User: The target is the PqqD family protein of the HPr-rel-A system from Rhodocyclus tenuis: MIRYGLYSSSLVFRHFDGGDLSVVFDPRSGDTHLLDAVSFETCQVLVSGPATVDQIKRSMLVEFTAEDPAMICQAVDAAIERLRYSGLLGSVSN

The starting binder is an antibody Fv: VH: EVQLLESGGGLVQPGGSLRLSCAVSGIDFSRSIMNWVRQAPGKGLEWIGIIWVGGNTYYATWAKGRFTISRDNSKNTVYLQMNSLRAEDTAVYYCARNGDYSRGILEMELWGQGTLVTVSS VL: DIQMTQSPSSVSASVGDRVTITCQSSPSEYSITLSWYQQKPGKAPKLLIYEASTLESGVPSRFSGSGSGTDFTLTISSLQPEDFATYYCGGGDLDLQRFTFGGGTKVEIK

Structure prediction before any mutation:
């Protein structure tokens, strides 16, 4: 199974009050990235260590219980793709 | 002690309708993901559908359009509405609760005793 | 919908025998979460194994599950009198929110 992990243990997250938006600062590049709620929570799972897509989805389904489960699973796939594109996470070998 | 108790089964004519109830006690129903499963006499288990805590439902392809799952959190009850019943719908109907995230969210951990539905002239 | 092909449909065995039951899922592009259930006559099914290989609390260690992807196995290492029952696999897919039982395997006294 493929696991995903954050490239840096030094990412800095900031959540803005009253909104669904967060930012992450990557000290490796100096870049700041805007995160939606699912992307932010995906990162929170990965801060604790590498995880499979299924493990991330299970965590998100517990976190977003009021939402449509199929839409949450789709949002996780999109979040992983965006985070990979931004250089924040990658696949980790067993 | 957690209990799941199905009720509302009985004899119904072909083309008729029936609503089954599953009362849940001993656990927080508002956090419970519930399934309906049936078993025709002498046959295997057949999954009907699922209802999530927020009310979203999903069904096996064969059940879509005839069977509807709903929930009433104030009564700790999940329902199965069955319409346009046929002889092949004769079965014991079970409700089942999924385990939570720590124990596997797609596995039916707790089961009721079942209620018999007979569709016959 | 997911197809779960379970085999054999029945097995005749003696106390102490090793029993192996298999399930295969299709189509192969679905990511299956696999569980195993035991059912005795006149009773509701009982969860034995979830996430392919994790024993439910109170399930004896003679039961084990293995496999991944599309091929899964339930093994009873030394059959006991109380293990004569019908066993079902169940496959779930988080993306589609679908679940399917296998056809079942009846384990009978030889």
């Amino acid at each position: 199974m493929i696991r995903y992990g954050l490239y840096s243990s030094s990412l800095v997250f900031r959540h803005f009050d009253g909104g669904d938006l967060s930012v992450v600062f990557d000290p490796r590049s100096g870049d700041t990235h805007l995160l939606d709620a699912v992307s932010f929570e995906t990162c929170q799972v990965l801060v604790s260590g590498p995880a499979t897509v299924d493990q991330i989805k299970r965590s998100m389904l517990v976190e977003f219980t009021a939402e449509d489960p199929a839409m949450i699973c789709q949002a996780v796939d999109a979040a992983i793709e965006r985070l990979r594109y931004s250089g924040l996470l990658g696949s980790v070998s067993n | 002690e957690v209990q799941l108790l199905e009720s509302g089964g009985g004899l119904v004519q072909p083309g008729g309708s029936l609503r089954l109830s599953c009362a849940v006690s001993g656990i927080d129903f508002s956090r419970s993901i519930m399934n309906w499963v049936r078993q025709a006499p002498g046959k295997g288990l057949e999954w009907i559908g699922i209802i999530w805590v927020g009310g979203n439902t999903y069904y096996a392809t064969w059940a879509k359009g005839r069977f509807t799952i709903s929930r009433d959190n104030s009564k700790n009850t999940v329902y199965l509405q069955m319409n346009s019943l046929r002889a092949e719908d004769t079965a014991v109907y079970y409700c089942a609760r999924n385990g939570d995230y720590s124990r596997g969210i797609l596995e039916m951990e707790l089961w009721g005793q079942g209620t018999l539905v007979t569709v016959s002239s | 919908d997911i197809q779960m092909t379970q085999s054999p449909s029945s097995v005749s065995a003696s106390v102490g025998d090793r029993v192996t039951i298999t399930c295969q899922s299709s189509p192969s592009e679905y990511s299956i979460t696999l569980s195993w259930y035991q059912q005795k006559p006149g009773k509701a099914p009982k969860l034995l194994i979830y996430e392919a290989s994790t024993l439910e609390s109170g399930v004896p260690s003679r039961f084990s599950g293995s496999g991944s992807g599309t091929d899964f196995t339930l093994t009873i290492s030394s059959l006991q009198p109380e293990d004569f029952a019908t066993y079902y696999c169940g496959g779930g897919d988080l993306d589609l929110q679908r679940f399917t039982f296998g056809g079942g395997t009846k384990v009978e006294i030889k």

Where do they meet?

Reply: The site spans target residues D54 to D77, covering two helical stretches and the T65 to D68 loop between them. Numbering is sequential along each chain; binder residues carry VH or VL, and unprefixed residues are the target's.

In CDR-H2, VH W52 rests against L61 and P69, while its neighbours reach the loop. VL E51 forms a salt bridge with R58, as VL D95 does with K57. All structures and outcomes here are computed by a model, so they are plausible but unmeasured.

User: What does VH S102T do?

Reply: This candidate is predicted to bind worse, so the starting design remains the incumbent, the best so far. The CDR-H3 serine has no stable target contact, and the threonine variant cannot be placed reliably, leaving the loss unexplained.

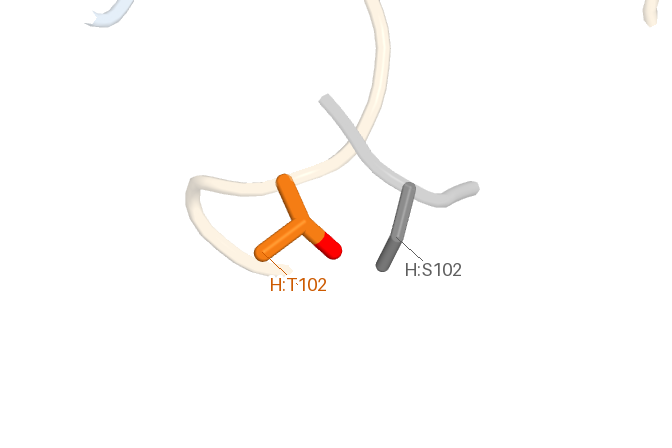
VH S102T is overlaid on the earlier pose, with the old side chain gray, the new one orange and no target residue (blue in close-ups) near enough to draw. Here and below, any dashes link polar atoms that lie close in one sampled model; the description keeps to bonds found in a majority of the models.

User: And VH N56R/Y58H?

Reply: Predicted binding is worse. In CDR-H2, VH N56 lies against D68 and P69, while VH Y58 touches P69 and A70 and hydrogen-bonds to D68 and the A70 backbone. The new contacts are uncertain. Histidine may fall short of those partners, or arginine may crowd the loop, but neither is isolated.

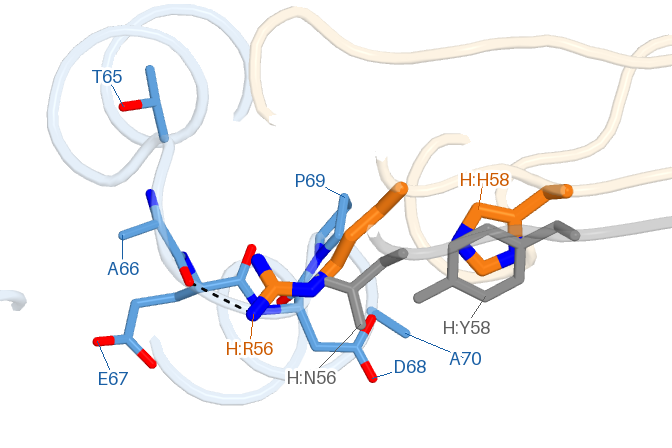
VH N56R/Y58H appears beside target residues T65 through A70.

User: How about VH R31Y/VL L94V?

Reply: The pair is predicted to bind worse. VH R31 in CDR-H1 has no lasting contact, whereas VL L94 in CDR-L3 grazes D54, K57, R58, L61 and C73. Shorter valine may fill that patch less well, though the candidate's position is unclear and either substitution could be responsible.

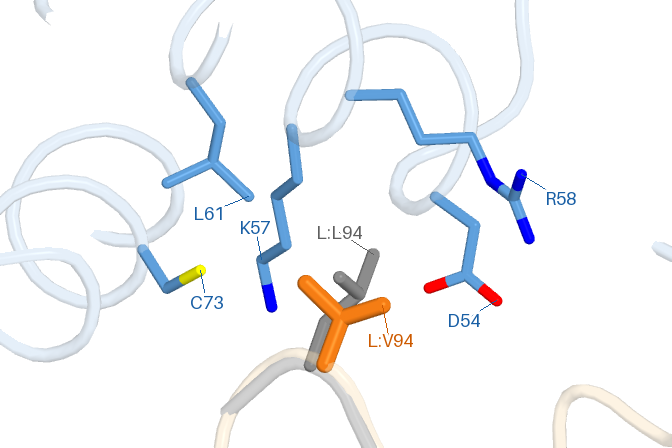
VL L94V is overlaid on the earlier pose near D54, K57, R58, L61 and C73.

User: What comes of VH W52D/VL Q97W?

Reply: It is expected to bind worse. VH W52 covers L61 and P69, and VL Q97 in CDR-L3 also meets P69. No dependable arrangement emerges for their replacements. Aspartate probably suits that nonpolar surface poorly, but the added bulk in VL could also matter.

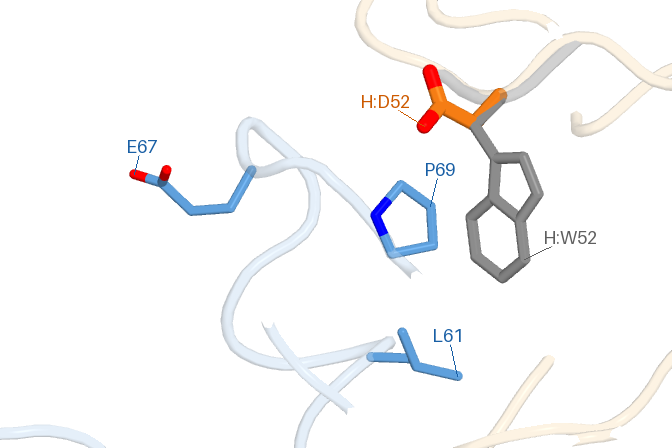
VH W52D is superimposed on the earlier pose beside L61, E67 and P69.

User: And VH D100V?

Reply: This one is predicted to bind better and becomes the incumbent. Neither side chain at this CDR-H3 position steadily touches the target, and VH Y101 loses its packing against V62, so the contacts do not explain the gain. Removing the charge might favor a useful loop shape.

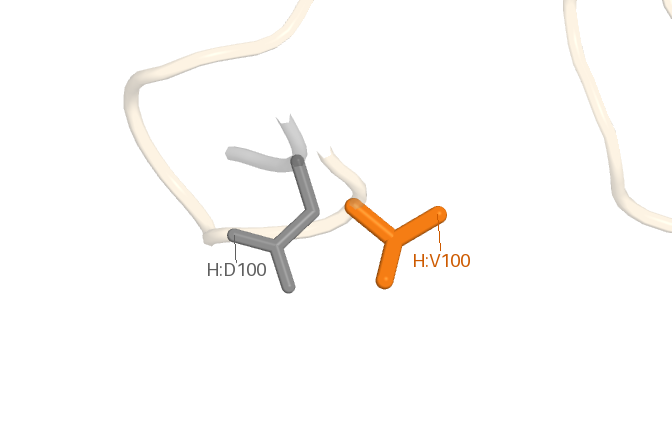
VH D100V is shown with no target residue close enough to draw.

User: What does VH S102T do on this background?

Reply: Predicted binding is about the same, and the incumbent stays. Threonine, with its extra methyl group, settles against R58, S59 and V62, where serine has no consistent contact. Touching more of the target does not necessarily improve a design.

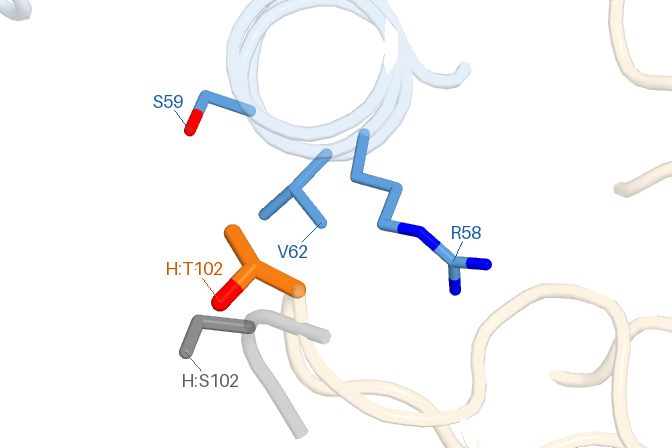
VH S102T appears with R58, S59 and V62.

User: How does VH W52Y/VL Q97S fare?

Reply: It is predicted to bind much worse. Both original residues lean on P69, and the tryptophan also covers L61. Two smaller side chains might leave this patch exposed, but the model offers no trustworthy placement to check that against.

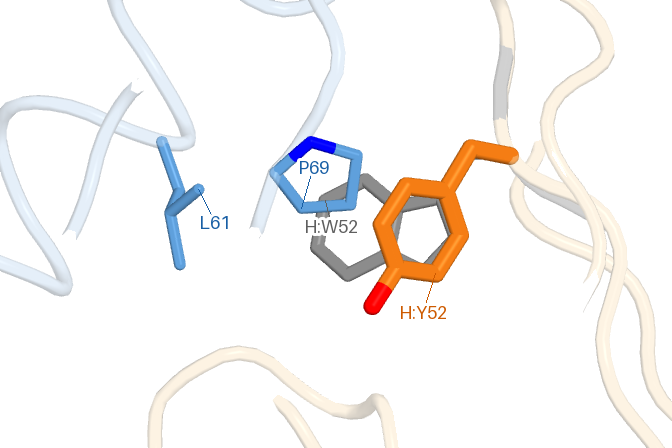
VH W52Y is overlaid on the earlier pose next to L61 and P69.

User: What about VH V53G?

Reply: The prediction is for worse binding. This CDR-H2 valine sits against T65, and the glycine variant's contacts are unresolved. Removing the side chain probably costs that packing and may make the loop around VH W52 more flexible.

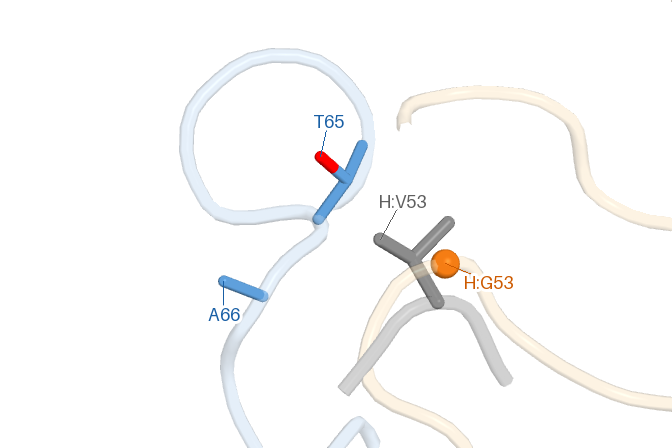
VH V53G is shown beside T65 and A66.

User: And VH W52Y alone?

Reply: Modelled binding is much worse, so this substitution does heavy damage even with VL Q97 intact. The tyrosine variant has no reliable placement. Presumably L61 and P69 need the broad double ring of tryptophan, and being aromatic is not enough.

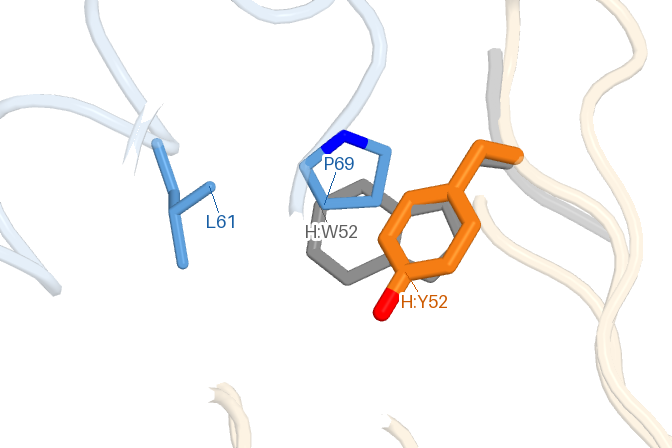
VH W52Y is laid onto the earlier pose with L61 and P69.

User: What happens with VH Y101N/R103K?

Reply: The candidate is predicted to bind better, and both substitutions join the incumbent. Asparagine gives up tyrosine's faint contact with V62, while lysine brushes S59 as well as the Q55 and R58 that arginine reaches. Further along CDR-H3, the VH I105 backbone gains hydrogen bonds with R58, including one to its backbone. The loop may be seated better, though this comparison cannot divide the credit.

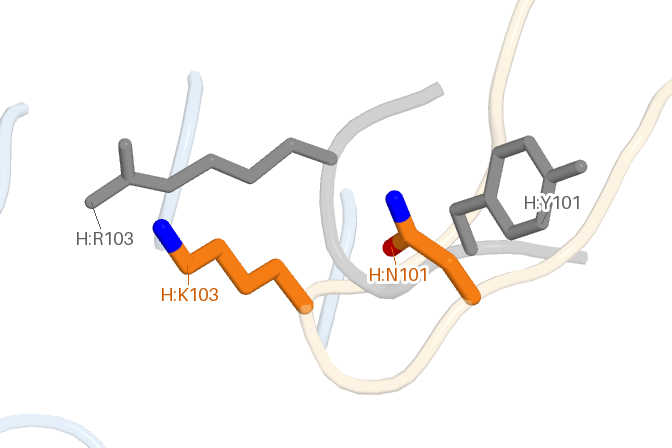
VH Y101N/R103K is shown with the old binder laid onto the new pose and no target residue near enough to draw.

User: What if VH N101Y restores the tyrosine?

Reply: That is predicted to bind worse. Tyrosine skims V62 again, unlike asparagine, but the VH I105 backbone bonds to R58 disappear, and D54 switches its hydrogen bond from VL T33 to VL S31. Since VH K103 is retained, the asparagine itself matters, perhaps through loop shape.

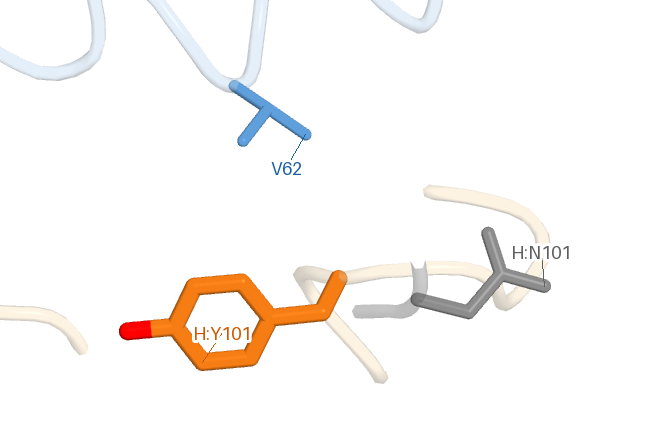
VH N101Y appears next to V62.

User: And VH S102T, now between asparagine and lysine?

Reply: Here it is expected to bind worse. Threonine meets S59, while serine has no regular partner, so the contacts give no reason for the decline. Across the three backgrounds, threonine is at best neutral.

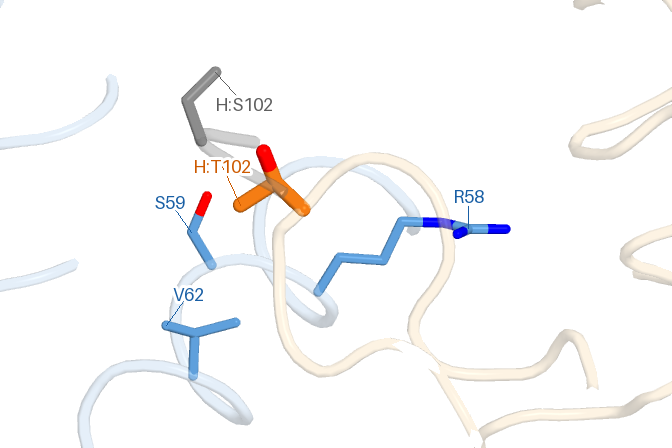
VH S102T is shown near R58, S59 and V62, with the old binder laid onto the new pose.

User: What about VH L106V/VL L94F?

Reply: Much worse binding is predicted. In CDR-H3, valine loses leucine's slight touch on R58, while the VL phenylalanine keeps the L61 contact and adds R58. VH V53 gains packing against A66 and VL S31 a hydrogen bond to D54, but VH I105 loses its backbone bonds to R58 and its contact with V62. The larger ring may displace CDR-H3, or the shorter valine may support it less well.

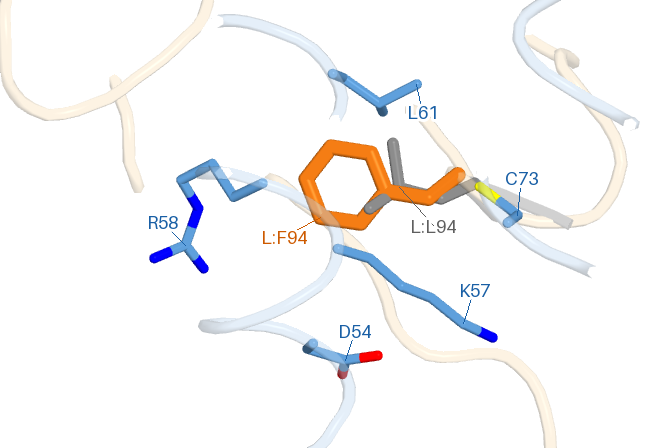
VL L94F appears among D54, K57, R58, L61 and C73.

User: How does VH G104N do?

Reply: It is predicted to bind better and takes over as the incumbent. Glycine lightly touches R58, S59 and V62, and asparagine only R58, so the benefit looks indirect. The backbones of VH S102 and VH K103 now hydrogen-bond to R58, with VH S102 also packing there, while the VH I105 bonds to R58 and the VL T33 bond to D54 are lost. Replacing flexible glycine may steady this arrangement of CDR-H3.

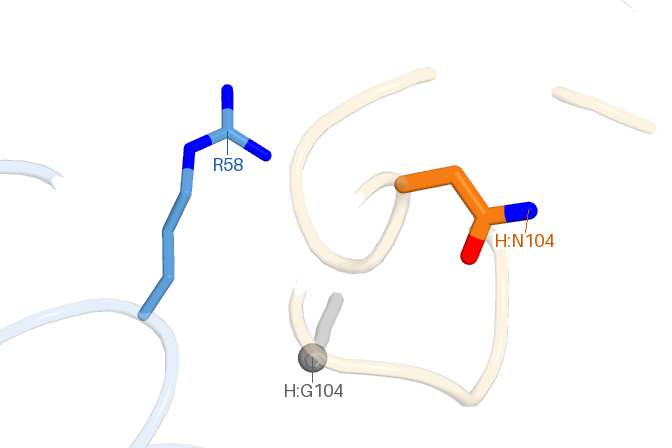
VH G104N is shown beside R58, with the old binder laid onto the new pose.

User: And VH N104D?

Reply: Predicted binding is essentially unchanged, so asparagine stays. Both similarly shaped side chains only graze R58. A negative charge near that arginine brings no evident benefit, perhaps because no salt bridge forms.

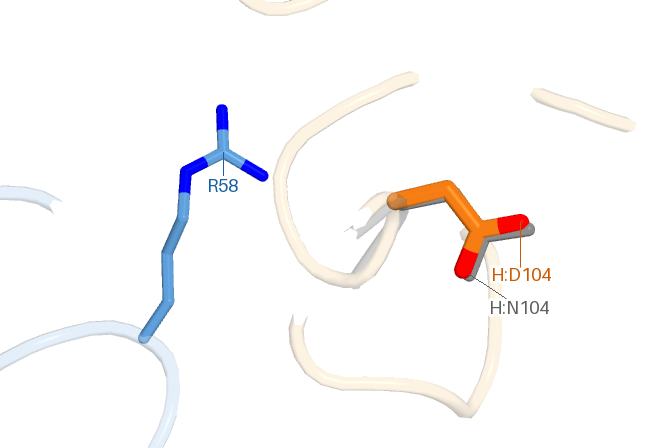
VH N104D appears with R58.

User: What does VH E107P do?

Reply: This candidate is predicted to bind much worse. The CDR-H3 glutamate forms a salt bridge with R58, whereas proline has no stable contact. VH S102 and VH K103 also lose their hold on R58. New packing, by VH V100 against V62 and by VH N104 and VL L94 against R58, does not compensate. Both the missing charge and proline's constrained backbone could contribute.

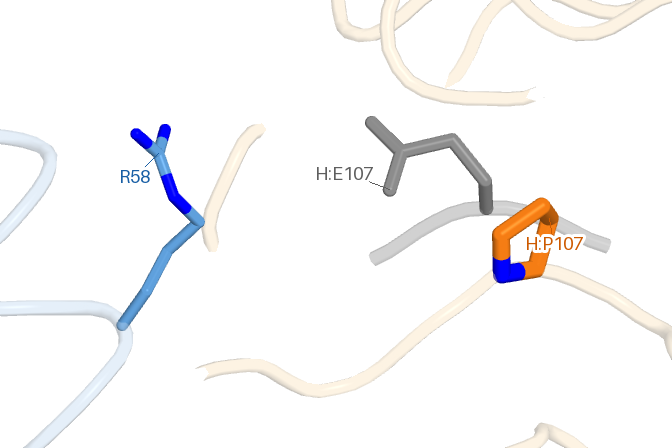
VH E107P is shown next to R58.

User: Which design is best overall?

Reply: The incumbent carrying VH D100V/Y101N/R103K/G104N, with VL unchanged. It is predicted to bind much better than the start, with moderate confidence in the modelled interface.

Its sequence is: VH: EVQLLESGGGLVQPGGSLRLSCAVSGIDFSRSIMNWVRQAPGKGLEWIGIIWVGGNTYYATWAKGRFTISRDNSKNTVYLQMNSLRAEDTAVYYCARNGVNSKNILEMELWGQGTLVTVSS VL: DIQMTQSPSSVSASVGDRVTITCQSSPSEYSITLSWYQQKPGKAPKLLIYEASTLESGVPSRFSGSGSGTDFTLTISSLQPEDFATYYCGGGDLDLQRFTFGGGTKVEIK

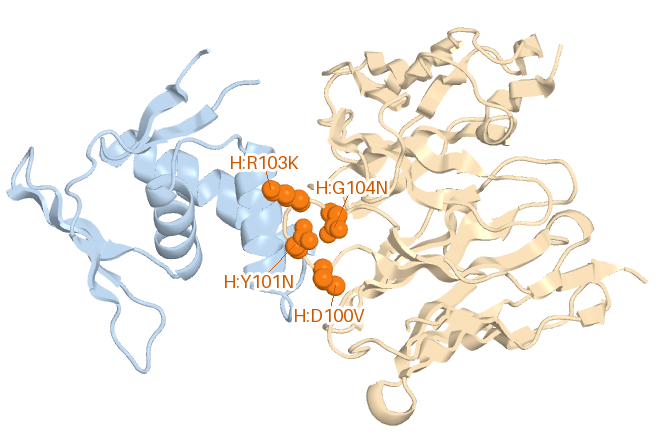
The whole final complex shows the target in pale blue, the binder in pale orange and the side chains that differ from the start as orange spheres.

User: What does this target want from a binder?

Reply: The predictions favor broad nonpolar cover for L61 and P69, above all from VH W52. Around it, they favor keeping the branched VH V53 against T65, and the polar VH N56 and hydrogen-bonding aromatic VH Y58 at D68 and P69.

They also favor surrounding R58 with acidic side chains from VH E107 and VL E51, hydrogen bonds from VL T33 and the CDR-H3 backbone, and aliphatic packing from VH I105 and VH L106. Nearby, VL L94 lies against D54 and K57, and acidic VL D95 pairs with K57 despite the like charge of D77. Several of these roles rest on modelled contacts alone.

CDR-H3 positions with little direct contact matter too: the predictions prefer VH V100, VH N101, and asparagine or aspartate at VH position 104. They argue against shrinking VH W52 or VH V53, putting proline in place of VH E107, and combining VH L106V with VL L94F, and they show no gain from threonine at VH position 102.